The target is an alpha-L-rhamnosidase C-terminal domain-containing protein from Acidobacteriota, possibly a single domain of it. Its site spans several strands and the adjoining loops.

Target sequence: MLRLVAGIRPAAPQFSEIVIEPHLGHLQNVTATMPHPKGRIDVSYTAQSGGGTSAKIAVPEGVPARLIWKGRTYSLRSGAQTLQLP

Starting antibody Fv: VH: QVHLVQSGAEVKEPGSSVTVSCKASGGSFNDYELSWVRQAPGQGLEWMGGIVPVFDRPTSAQRFQGRVTFTADESTTTVYMDLSSLRSDDTAVYYCAREDLPTTTPDDQGGIPRDFSWGQGTLVTVSS VL: EIVMTQSPATLSLSSGERATLSCRASRSVRKKLAWYQQKPGQAPRLLIYDGSNRATGFSARFAGSGSGTEFTLTISSLQSEDSAIYYCQQTYSWESETFGQGTKVEIK

Backbone model:
């Protein structure tokens, strides 16, 4: 269930690309970890009091990764990073 | 800018353990990565590992695995390095270094300035 | 782990000369390379990040260039205060952010 809510999935064979498409609903805080051959994937989502969502994501080097949020695509950096999602 | 203050110098016996603390103050308290780097007398910089506290995710260089532990106490804004089974070649100045996590935006412009700080260093001497 | 190799080990030049320091990575680190300046008895100072971005407090005499596996730090007109050891560090592999061995720059 956390994997479906956190939305971490392969976007190409052998997990050679990563897509993160969260379905948080009304959850205030969601944290999930997923193994990957190139390194652990971490996500943390926190609902903001003023609206929107703060996201913190770690993805391995050498693997293209993107986040999809309300129809918008974010190209993710390698390593740990932060995002402000409307 | 975040200021990092490390605990004081220590003299240790071989086979013992040491804990070096790194306390952050001032500046913005964004999410961060904190790394530990040591420098033996007359030698270069050696990356030991670090921690990303938001994920409770420590990482250590292979040569220190099994001997080093990194922990974070967010309530006191302090990160700790514990090094066990000390040997005389562990004599070094131990530095902490902190870098804010980068912010990713839809246009992914790159090159976003980030706060970066070094602690003053902590001399650990292991008697021979 | 990514091995970082710096050359030369020591660079001895006259004041005003152009210093060129090399850093090679064992595999591509893209632009994720930092340079540090360290003077005796001091903590290192961040000089260049992401290959070519100069840190606050360093003059335009310092320039970083390169990508992939080959990186260069250039000091265009060497001054006495530039005498220091310079380290490169790859920040590409965030779980193993290794340093080069250093290049000592000294004024004849």
């Amino acid at each position: 269930m956390l994997r479906l809510v956190a939305g971490i999935r392969p976007a190409a064979p052998q997990f050679s690309e990563i897509v993160i498409e969260p379905h948080l609903g009304h959850l205030q805080n969601v944290t999930a970890t997923m193994p990957h051959p190139k390194g652990r994937i971490d996500v943390s989502y926190t609902a903001q009091s003023g609206g929107g969502t703060s996201a913190k994501i770690a993805v391995p080097e050498g693997v293209p990764a993107r986040l999809i949020w309300k129809g918008r695509t974010y190209s993710l950096r390698s390593g740990a990073q932060t995002l402000q999602l409307p | 800018q975040v200021h990092l203050v490390q605990s004081g110098a220590e003299v240790k016996e071989p086979g013992s353990s040491v804990t070096v603390s790194c306390k952050a103050s001032g500046g913005s308290f964004n999410d961060y990565e904190l790394s530990w780097v040591r420098q033996a007398p007359g030698q270069g910089l050696e990356w030991m590992g670090g921690i990303v506290p938001v994920f409770d995710r420590p990482t250590s260089a292979q040569r220190f695995q099994g001997r080093v532990t990194f922990t974070a106490d967010e309530s006191t804004t302090t990160v700790y390095m514990d090094l066990s089974s000390l040997r005389s070649d562990d004599t070094a100045v131990y530095y902490c270094a902190r870098e804010d996590l980068p912010t990713t935006t839809p246009d992914d412009q790159g090159g976003i300035p980030r706060d970066f700080s070094w602690g003053q260093g902590t001399l650990v001497t292991v008697s021979s | 782990e990514i091995v970082m190799t710096q050359s030369p080990a020591t660079l001895s030049l006259s004041s005003g000369e152009r210093a060129t320091l090399s850093c090679r990575a064992s595999r591509s680190v893209r632009k994720k390379l930092a340079w540090y300046q360290q003077k005796p008895g001091q903590a290192p100072r961040l000089l260049i990040y992401d290959g070519s971005n100069r840190a606050t407090g360093f003059s335009a005499r310092f320039a970083g260039s390169g990508s992939g596996t080959e990186f260069t730090l250039t000091i265009s007109s060497l001054q006495s205060e530039d005498s220091a050891i310079y380290y490169c560090q790859q920040t590409y592999s965030w779980e193993s952010e290794t340093f080069g061995q250093g290049t000592k720059v000294e004024i004849k």

All structures are predicted, and every binding outcome is inferred from them rather than measured. Numbering is sequential along each chain. Binder residues are marked VH or VL, and unmarked residues belong to the target.

In the starting model, VH Phe55 of CDR-H2 lies across the strands carrying Asp42 and Lys56 to Ala58. CDR-H3 pairs its backbone with Thr82, and VL faces the loops carrying Glu61 and Arg77 to Gly79. Each mutant is compared with its parent, the best design so far.

The predicted effect of VH F55Y/T104Y on binding is strongly negative. In the parent, VH Phe55 covers Val43, Ile57 and Ala58, while VH Thr104 hydrogen-bonds to Arg77 and Gln81. Either tyrosine may be too bulky, but the mutant cannot be placed reliably on the target, so the cause is unresolved.

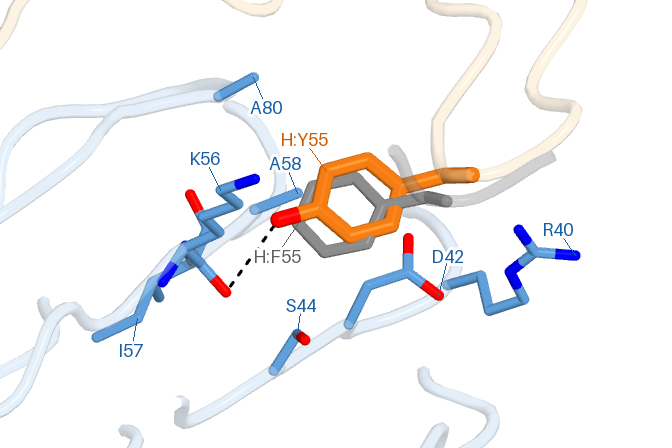
VH F55Y near Asp42, Lys56 and Ala58, with the old side chain gray, the new one orange and target residues blue. Only one of the repeated predictions is pictured each time, with dashes for its possible hydrogen bonds; the text counts only contacts that most of the models share.

With VH G110T/I112G in place, predicted binding is about the same as for the parent, which is retained. VH position 110 only grazes Arg77 with either residue, and VH position 112 makes no lasting contact, consistent with a peripheral role for both.

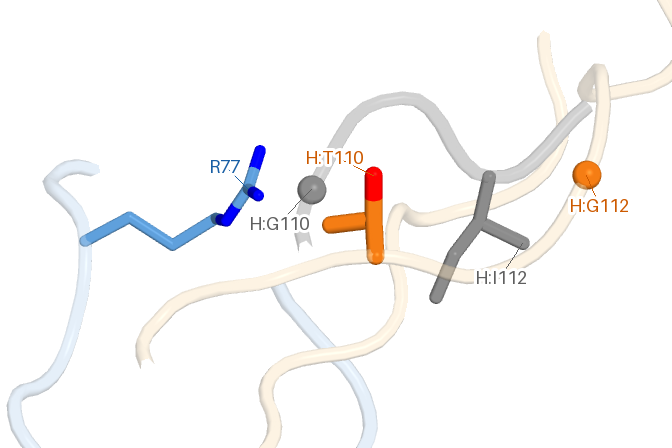
VH G110T/I112G near Arg77, with the old binder laid onto the new pose.

For VH R57Y/L101Y with VL Y92F, predicted binding is sharply down. In the parent, VH Arg57 forms a salt bridge with Asp42, VH Leu101 rests against Ala80 and Thr82, and VL Tyr92 meets Glu61. Tyrosine cannot replace that charge pair, which may contribute, but no dependable complex emerges to show this.

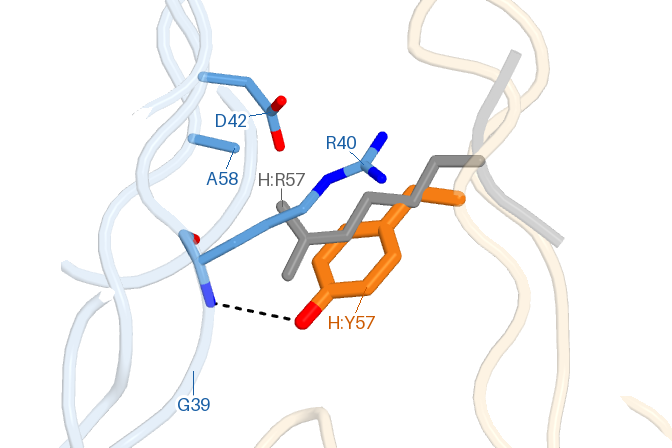
VH R57Y beside Arg40, Asp42 and Ala58.

The computed effect of VH I112V with VL K32E/E97K on binding is positive, and this mutant becomes the parent. VL Lys32 holds a positive charge near Arg77, whereas the glutamate replacing it hydrogen-bonds to Ser78. VL Asp50 gains a salt bridge to Arg77, although VH Arg114 also comes close to that arginine. Relief of repulsion at VL position 32 is a plausible explanation, since the other mutated positions make no stable contact, but it is not tested alone.

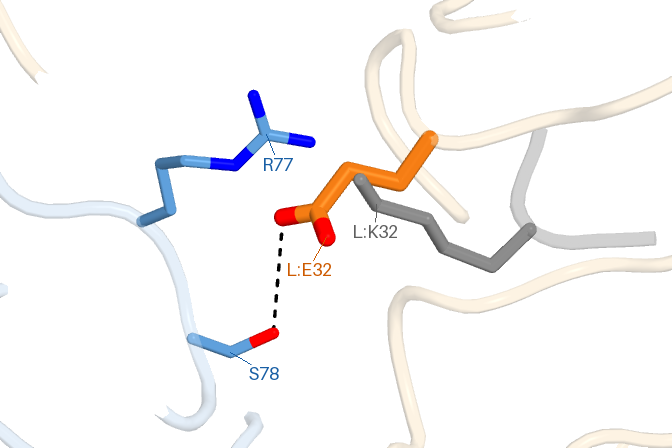
VL K32E beside Arg77 and Ser78.

With VH F55N/P102H and VL W94E in place, binding is predicted to be far weaker. The mutations remove the VH Phe55 ring from the strands, VH Pro102 from beside Arg77 and Gln81, and VL Trp94 from Ala58 and Gly79. Polar replacements probably cover these surfaces poorly, though the mutant's binding mode is too uncertain to interpret.

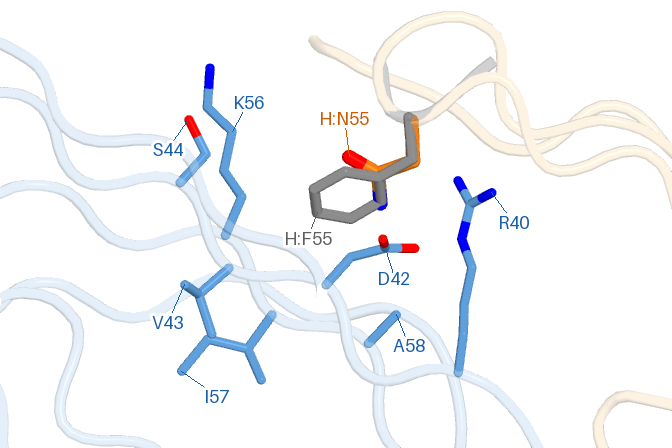
VH F55N near Asp42, Val43 and Lys56, with the mutant laid onto the earlier design's pose.

Modelled binding for VH L101N/R114W is steeply down. VH Leu101 spans Ala80, Gln81 and Thr82, but asparagine keeps only Gln81. VH Trp114 removes a like charge near Arg77 yet scarcely reaches it. Elsewhere, VH Asp31 loses its salt bridge to Lys56 and VH Val52 leaves Ala80, so the losses appear to outweigh any electrostatic relief.

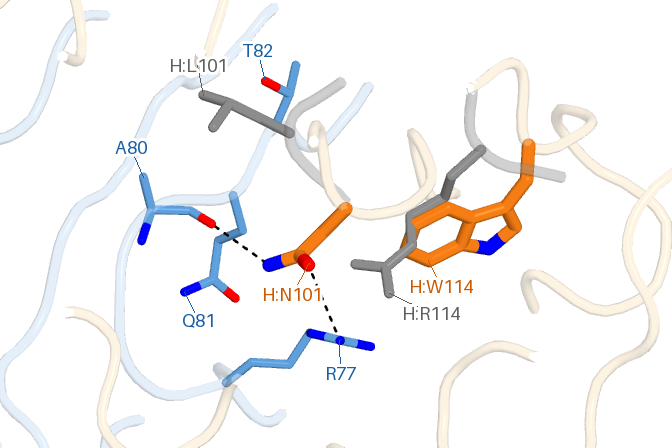
VH L101N/R114W with Arg77, Ala80, Gln81 and Thr82.

VH R57Y/P102E/T105I has a large negative effect on predicted binding. VH Tyr57 still leans on Arg40 but lacks the arginine's hydrogen bond to that backbone and its salt bridge to Asp42. VH Glu102 trades Gln81 contact for a salt bridge to Arg77, and VH Ile105 reaches Gln84, while hydrogen bonds from VH Thr103 to Thr82 and VH Thr104 to Gln81 disappear. The new charge pair seems insufficient to offset this disruption.

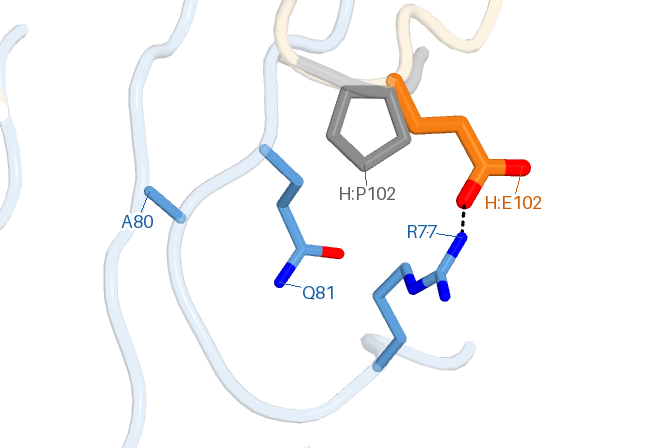
VH P102E beside Arg77, Ala80 and Gln81.

With VH L34I/T104I in place, computed binding is stronger, and both mutations are carried forward. VH Ile104 gives up the threonine's hydrogen bond to Gln81 but keeps the backbone pairing with Thr82 and nestles among Tyr74, Arg77, Gln81 and Leu83. The aromatic and aliphatic parts of these residues plausibly suit a nonpolar partner. VH position 34 stays off the target, although an indirect contribution is possible.

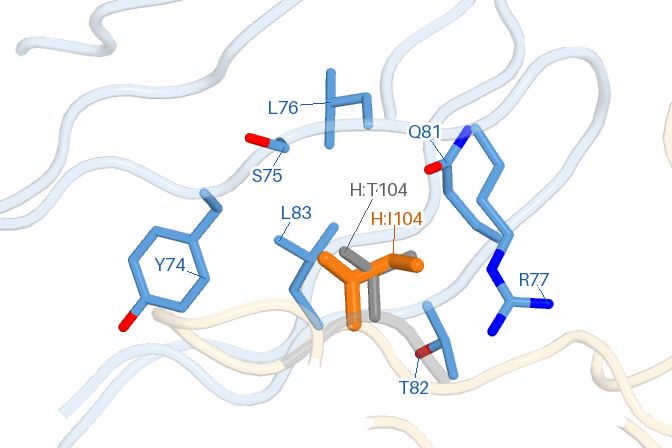
VH T104I among Tyr74, Arg77, Gln81 and Leu83.

For VH L101I with VL D50T, expected binding is far down. VH Ile101 touches Ala80 and Gln81 just as leucine does, but VL Thr50 loses the aspartate's salt bridge to Arg77. That loss is the most evident candidate cause, though CDR-H3 contacts also change, with VH Pro102 leaving Gln81 and VH Ile104 exchanging Tyr74 for Leu76.

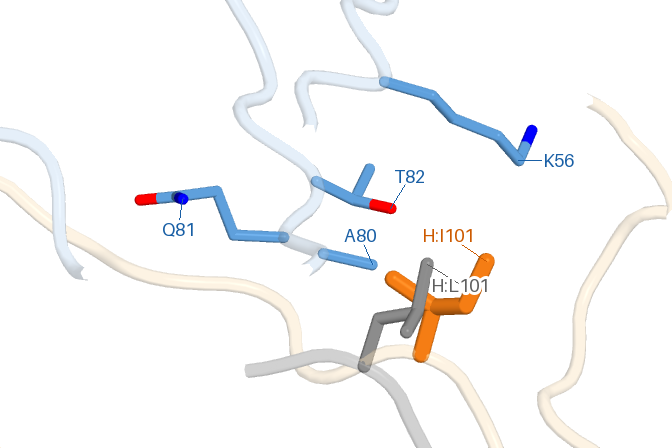
VH L101I near Lys56, Ala80, Gln81 and Thr82.

The modelled effect of VH F55I with VL E95T on binding is negative. VH Phe55 covers Asp42 to Ser44 and Lys56 to Ala58, whereas isoleucine reaches only Asp42, suggesting that it cannot bridge the strands as the flat ring does. VL Thr95 removes a like charge near Glu61 but also loses a backbone hydrogen bond to it.

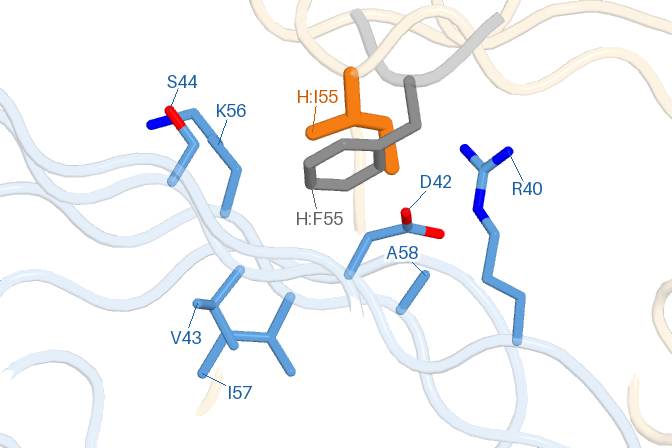
VH F55I with Asp42, Ser44, Lys56 and Ala58.

With VH N30Y/R57Q in place, predicted binding is much weaker. VH Gln57 only brushes Arg40, Asp42 and Ala58, losing the arginine's salt bridge and hydrogen bond, which again suggests that a positive charge belongs opposite Asp42. VH Tyr30 makes no persistent contact where asparagine skims Lys56, and both VH Asp31 and VH Val54 lose interactions with that lysine.

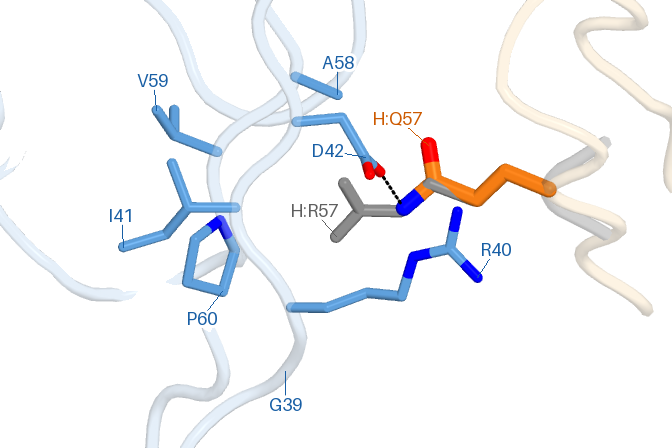
VH R57Q near Arg40, Asp42 and Ala58.

Computed binding for VH I104L with VL E95Q is down. VH Leu104 preserves the Thr82 backbone pairing but contacts Leu76 instead of Tyr74. VL Gln95 keeps the backbone hydrogen bond to Glu61 and removes a like charge, which looks harmless. Isoleucine's shape may fit better beside Tyr74, but these small differences do not settle the cause.

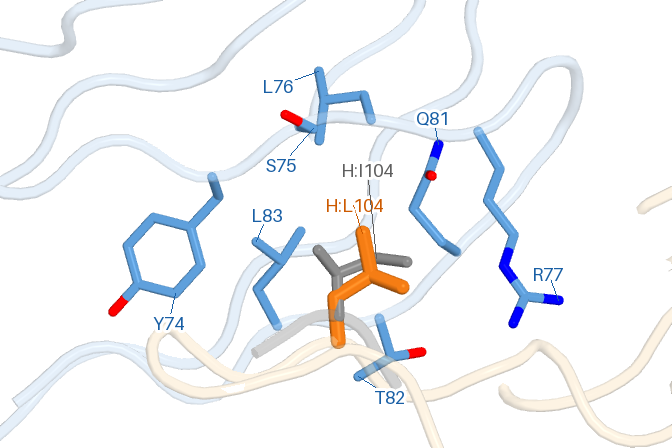
VH I104L among Tyr74, Leu76, Arg77 and Leu83.

The effect of VL T91S/S96A on predicted binding is positive, making this mutant the parent. Neither position has a stable target contact before or after. However, nearby VL Tyr92 gains a hydrogen bond to the Gly62 backbone, plus packing and a backbone hydrogen bond with Ser78. The smaller side chains may allow CDR-L3 to settle closer to the target loops.

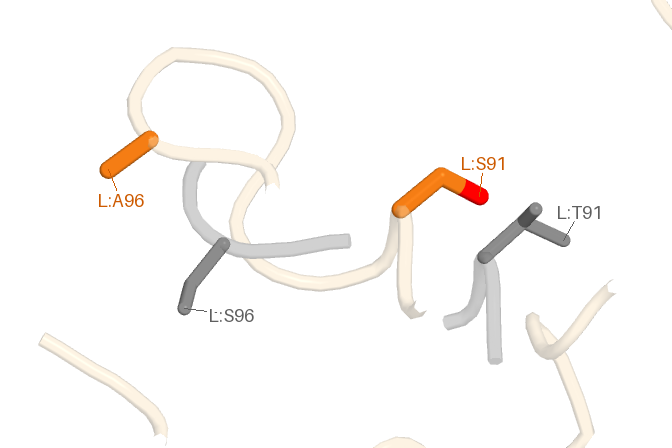
VL T91S/S96A, with no target residue close enough to be drawn.

With VH I104T and VL E32Y in place, binding is expected to be weaker. VH Thr104 recovers its hydrogen bond to Gln81 but retains only Leu83 of the isoleucine's packing partners. In this parent, both VL Glu32 and VL Asp50 form salt bridges to Arg77, and both bridges vanish although VL Tyr32 still lies against it. Poorer packing and lost charge pairing probably both contribute.

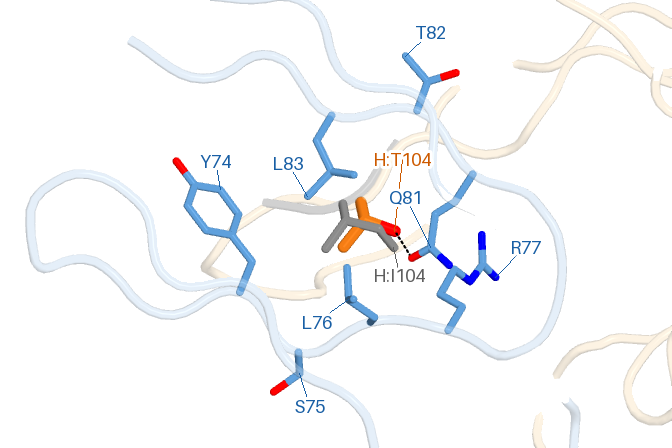
VH I104T with Tyr74, Arg77, Gln81 and Leu83.

For VH V54A with VL E32D/W94F, modelled binding is down. VH Ala54 hardly reaches Lys56, and VL Asp32 loses the glutamate's bridge to Arg77, implying that length matters as well as charge. VL Phe94 contacts Pro60 and Glu61 but gives up the tryptophan's contact with Ala58 and its hydrogen bond to the Val59 backbone, for which a phenyl ring has no donor.

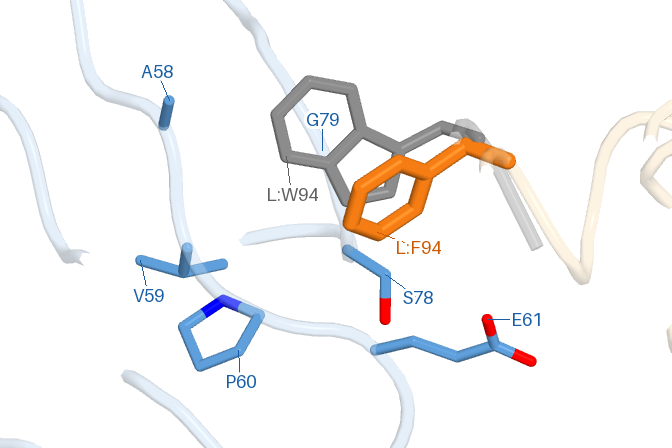
VL W94F near Ala58, Val59, Pro60 and Glu61.

The computed effect of VH D31S/F55M on binding is strongly negative. VH Ser31 cannot maintain the salt bridge to Lys56, and VH Met55 holds Lys56 to Ala58 but releases Asp42 to Ser44. VL contacts with Glu61 and Gly62 also fall away, so the penalty may be spread across the interface.

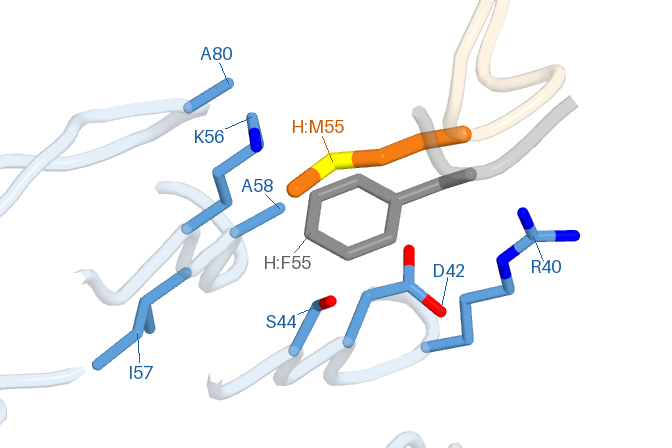
VH F55M beside Asp42, Ser44, Lys56 and Ala58.

With VH R57Q and VL Y92L/W94Y in place, predicted binding is far weaker. VH Gln57 again lacks the Asp42 salt bridge. VL Leu92 keeps Glu61 but loses Gly62 and Ser78, while VL Tyr94 keeps Ala58 and Gly79 but loses Ser78 and the Val59 hydrogen bond. The combined loss of polar anchors on both chains is a likely cause.

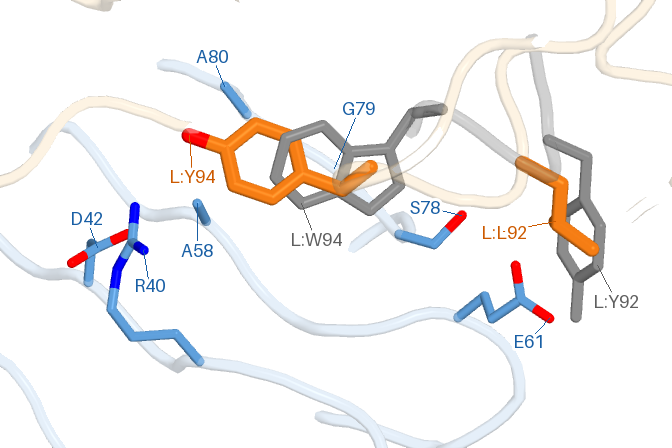
VL Y92L/W94Y with Ala58, Glu61, Ser78 and Gly79.

Expected binding for VH F55L/D56E/P102E is down. VH Leu55 retains most of the ring's contacts but loses Ile57 and the backbone hydrogen bond to Arg40, while VH Glu56 gains such a bond. VH Glu102 bridges to Arg77, but VL Asp50 loses its own bridge and VL Glu32 its packing there. The added acid may simply compete for an arginine that is already paired.

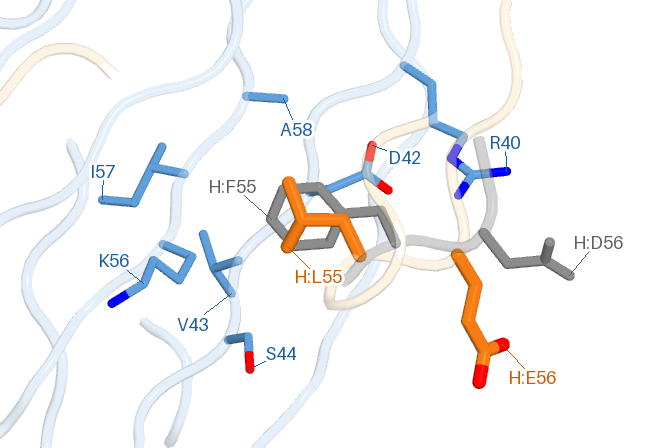
VH F55L/D56E near Arg40, Asp42, Lys56 and Ile57.

The best design is the VL T91S/S96A mutant, which carries VH L34I/T104I/I112V and VL K32E/T91S/S96A/E97K in all. Its interface is modelled with confidence, and its predicted binding is far stronger than that of the starting Fv.

Final design: VH: QVHLVQSGAEVKEPGSSVTVSCKASGGSFNDYEISWVRQAPGQGLEWMGGIVPVFDRPTSAQRFQGRVTFTADESTTTVYMDLSSLRSDDTAVYYCAREDLPTITPDDQGGVPRDFSWGQGTLVTVSS VL: EIVMTQSPATLSLSSGERATLSCRASRSVRKELAWYQQKPGQAPRLLIYDGSNRATGFSARFAGSGSGTEFTLTISSLQSEDSAIYYCQQSYSWEAKTFGQGTKVEIK

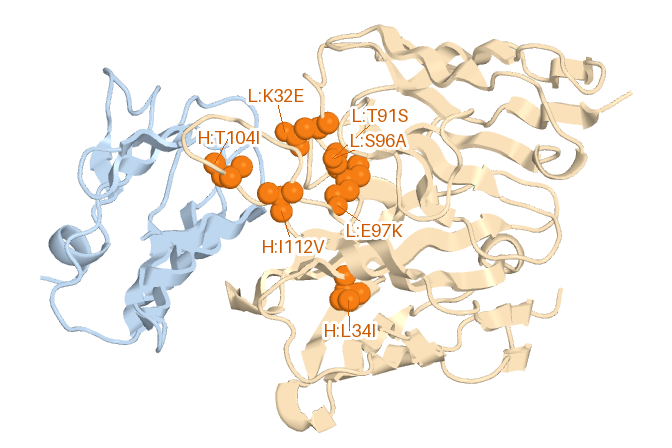
The final complex, with the target pale blue, the binder pale orange and side chains that differ from the start as orange spheres.

The predictions favor a binder that combines fitted nonpolar side chains with complementary charges. On the strands, they favor phenylalanine at VH 55, leucine at VH 101, and proline at VH 102 and isoleucine at VH 104, the last two pairing their backbones with Thr82. Around this core, they favor VH Arg57 opposite Asp42, VH Asp31 opposite Lys56, and VL Glu32 and VL Asp50 opposite Arg77. Against the loops, they favor aromatic residues that can also hydrogen-bond, VL Tyr92 and VL Trp94, with small residues at VL 91 and VL 96.

Every mutant combines mutations, so these individual preferences remain inferences. On that basis, the changes to avoid are replacing VH Phe55, neutralizing the salt-bridge partners, placing a positive or shorter side chain at VL 32, shrinking the CDR-L3 aromatics, and adding an acid at VH 102 where Arg77 already has partners.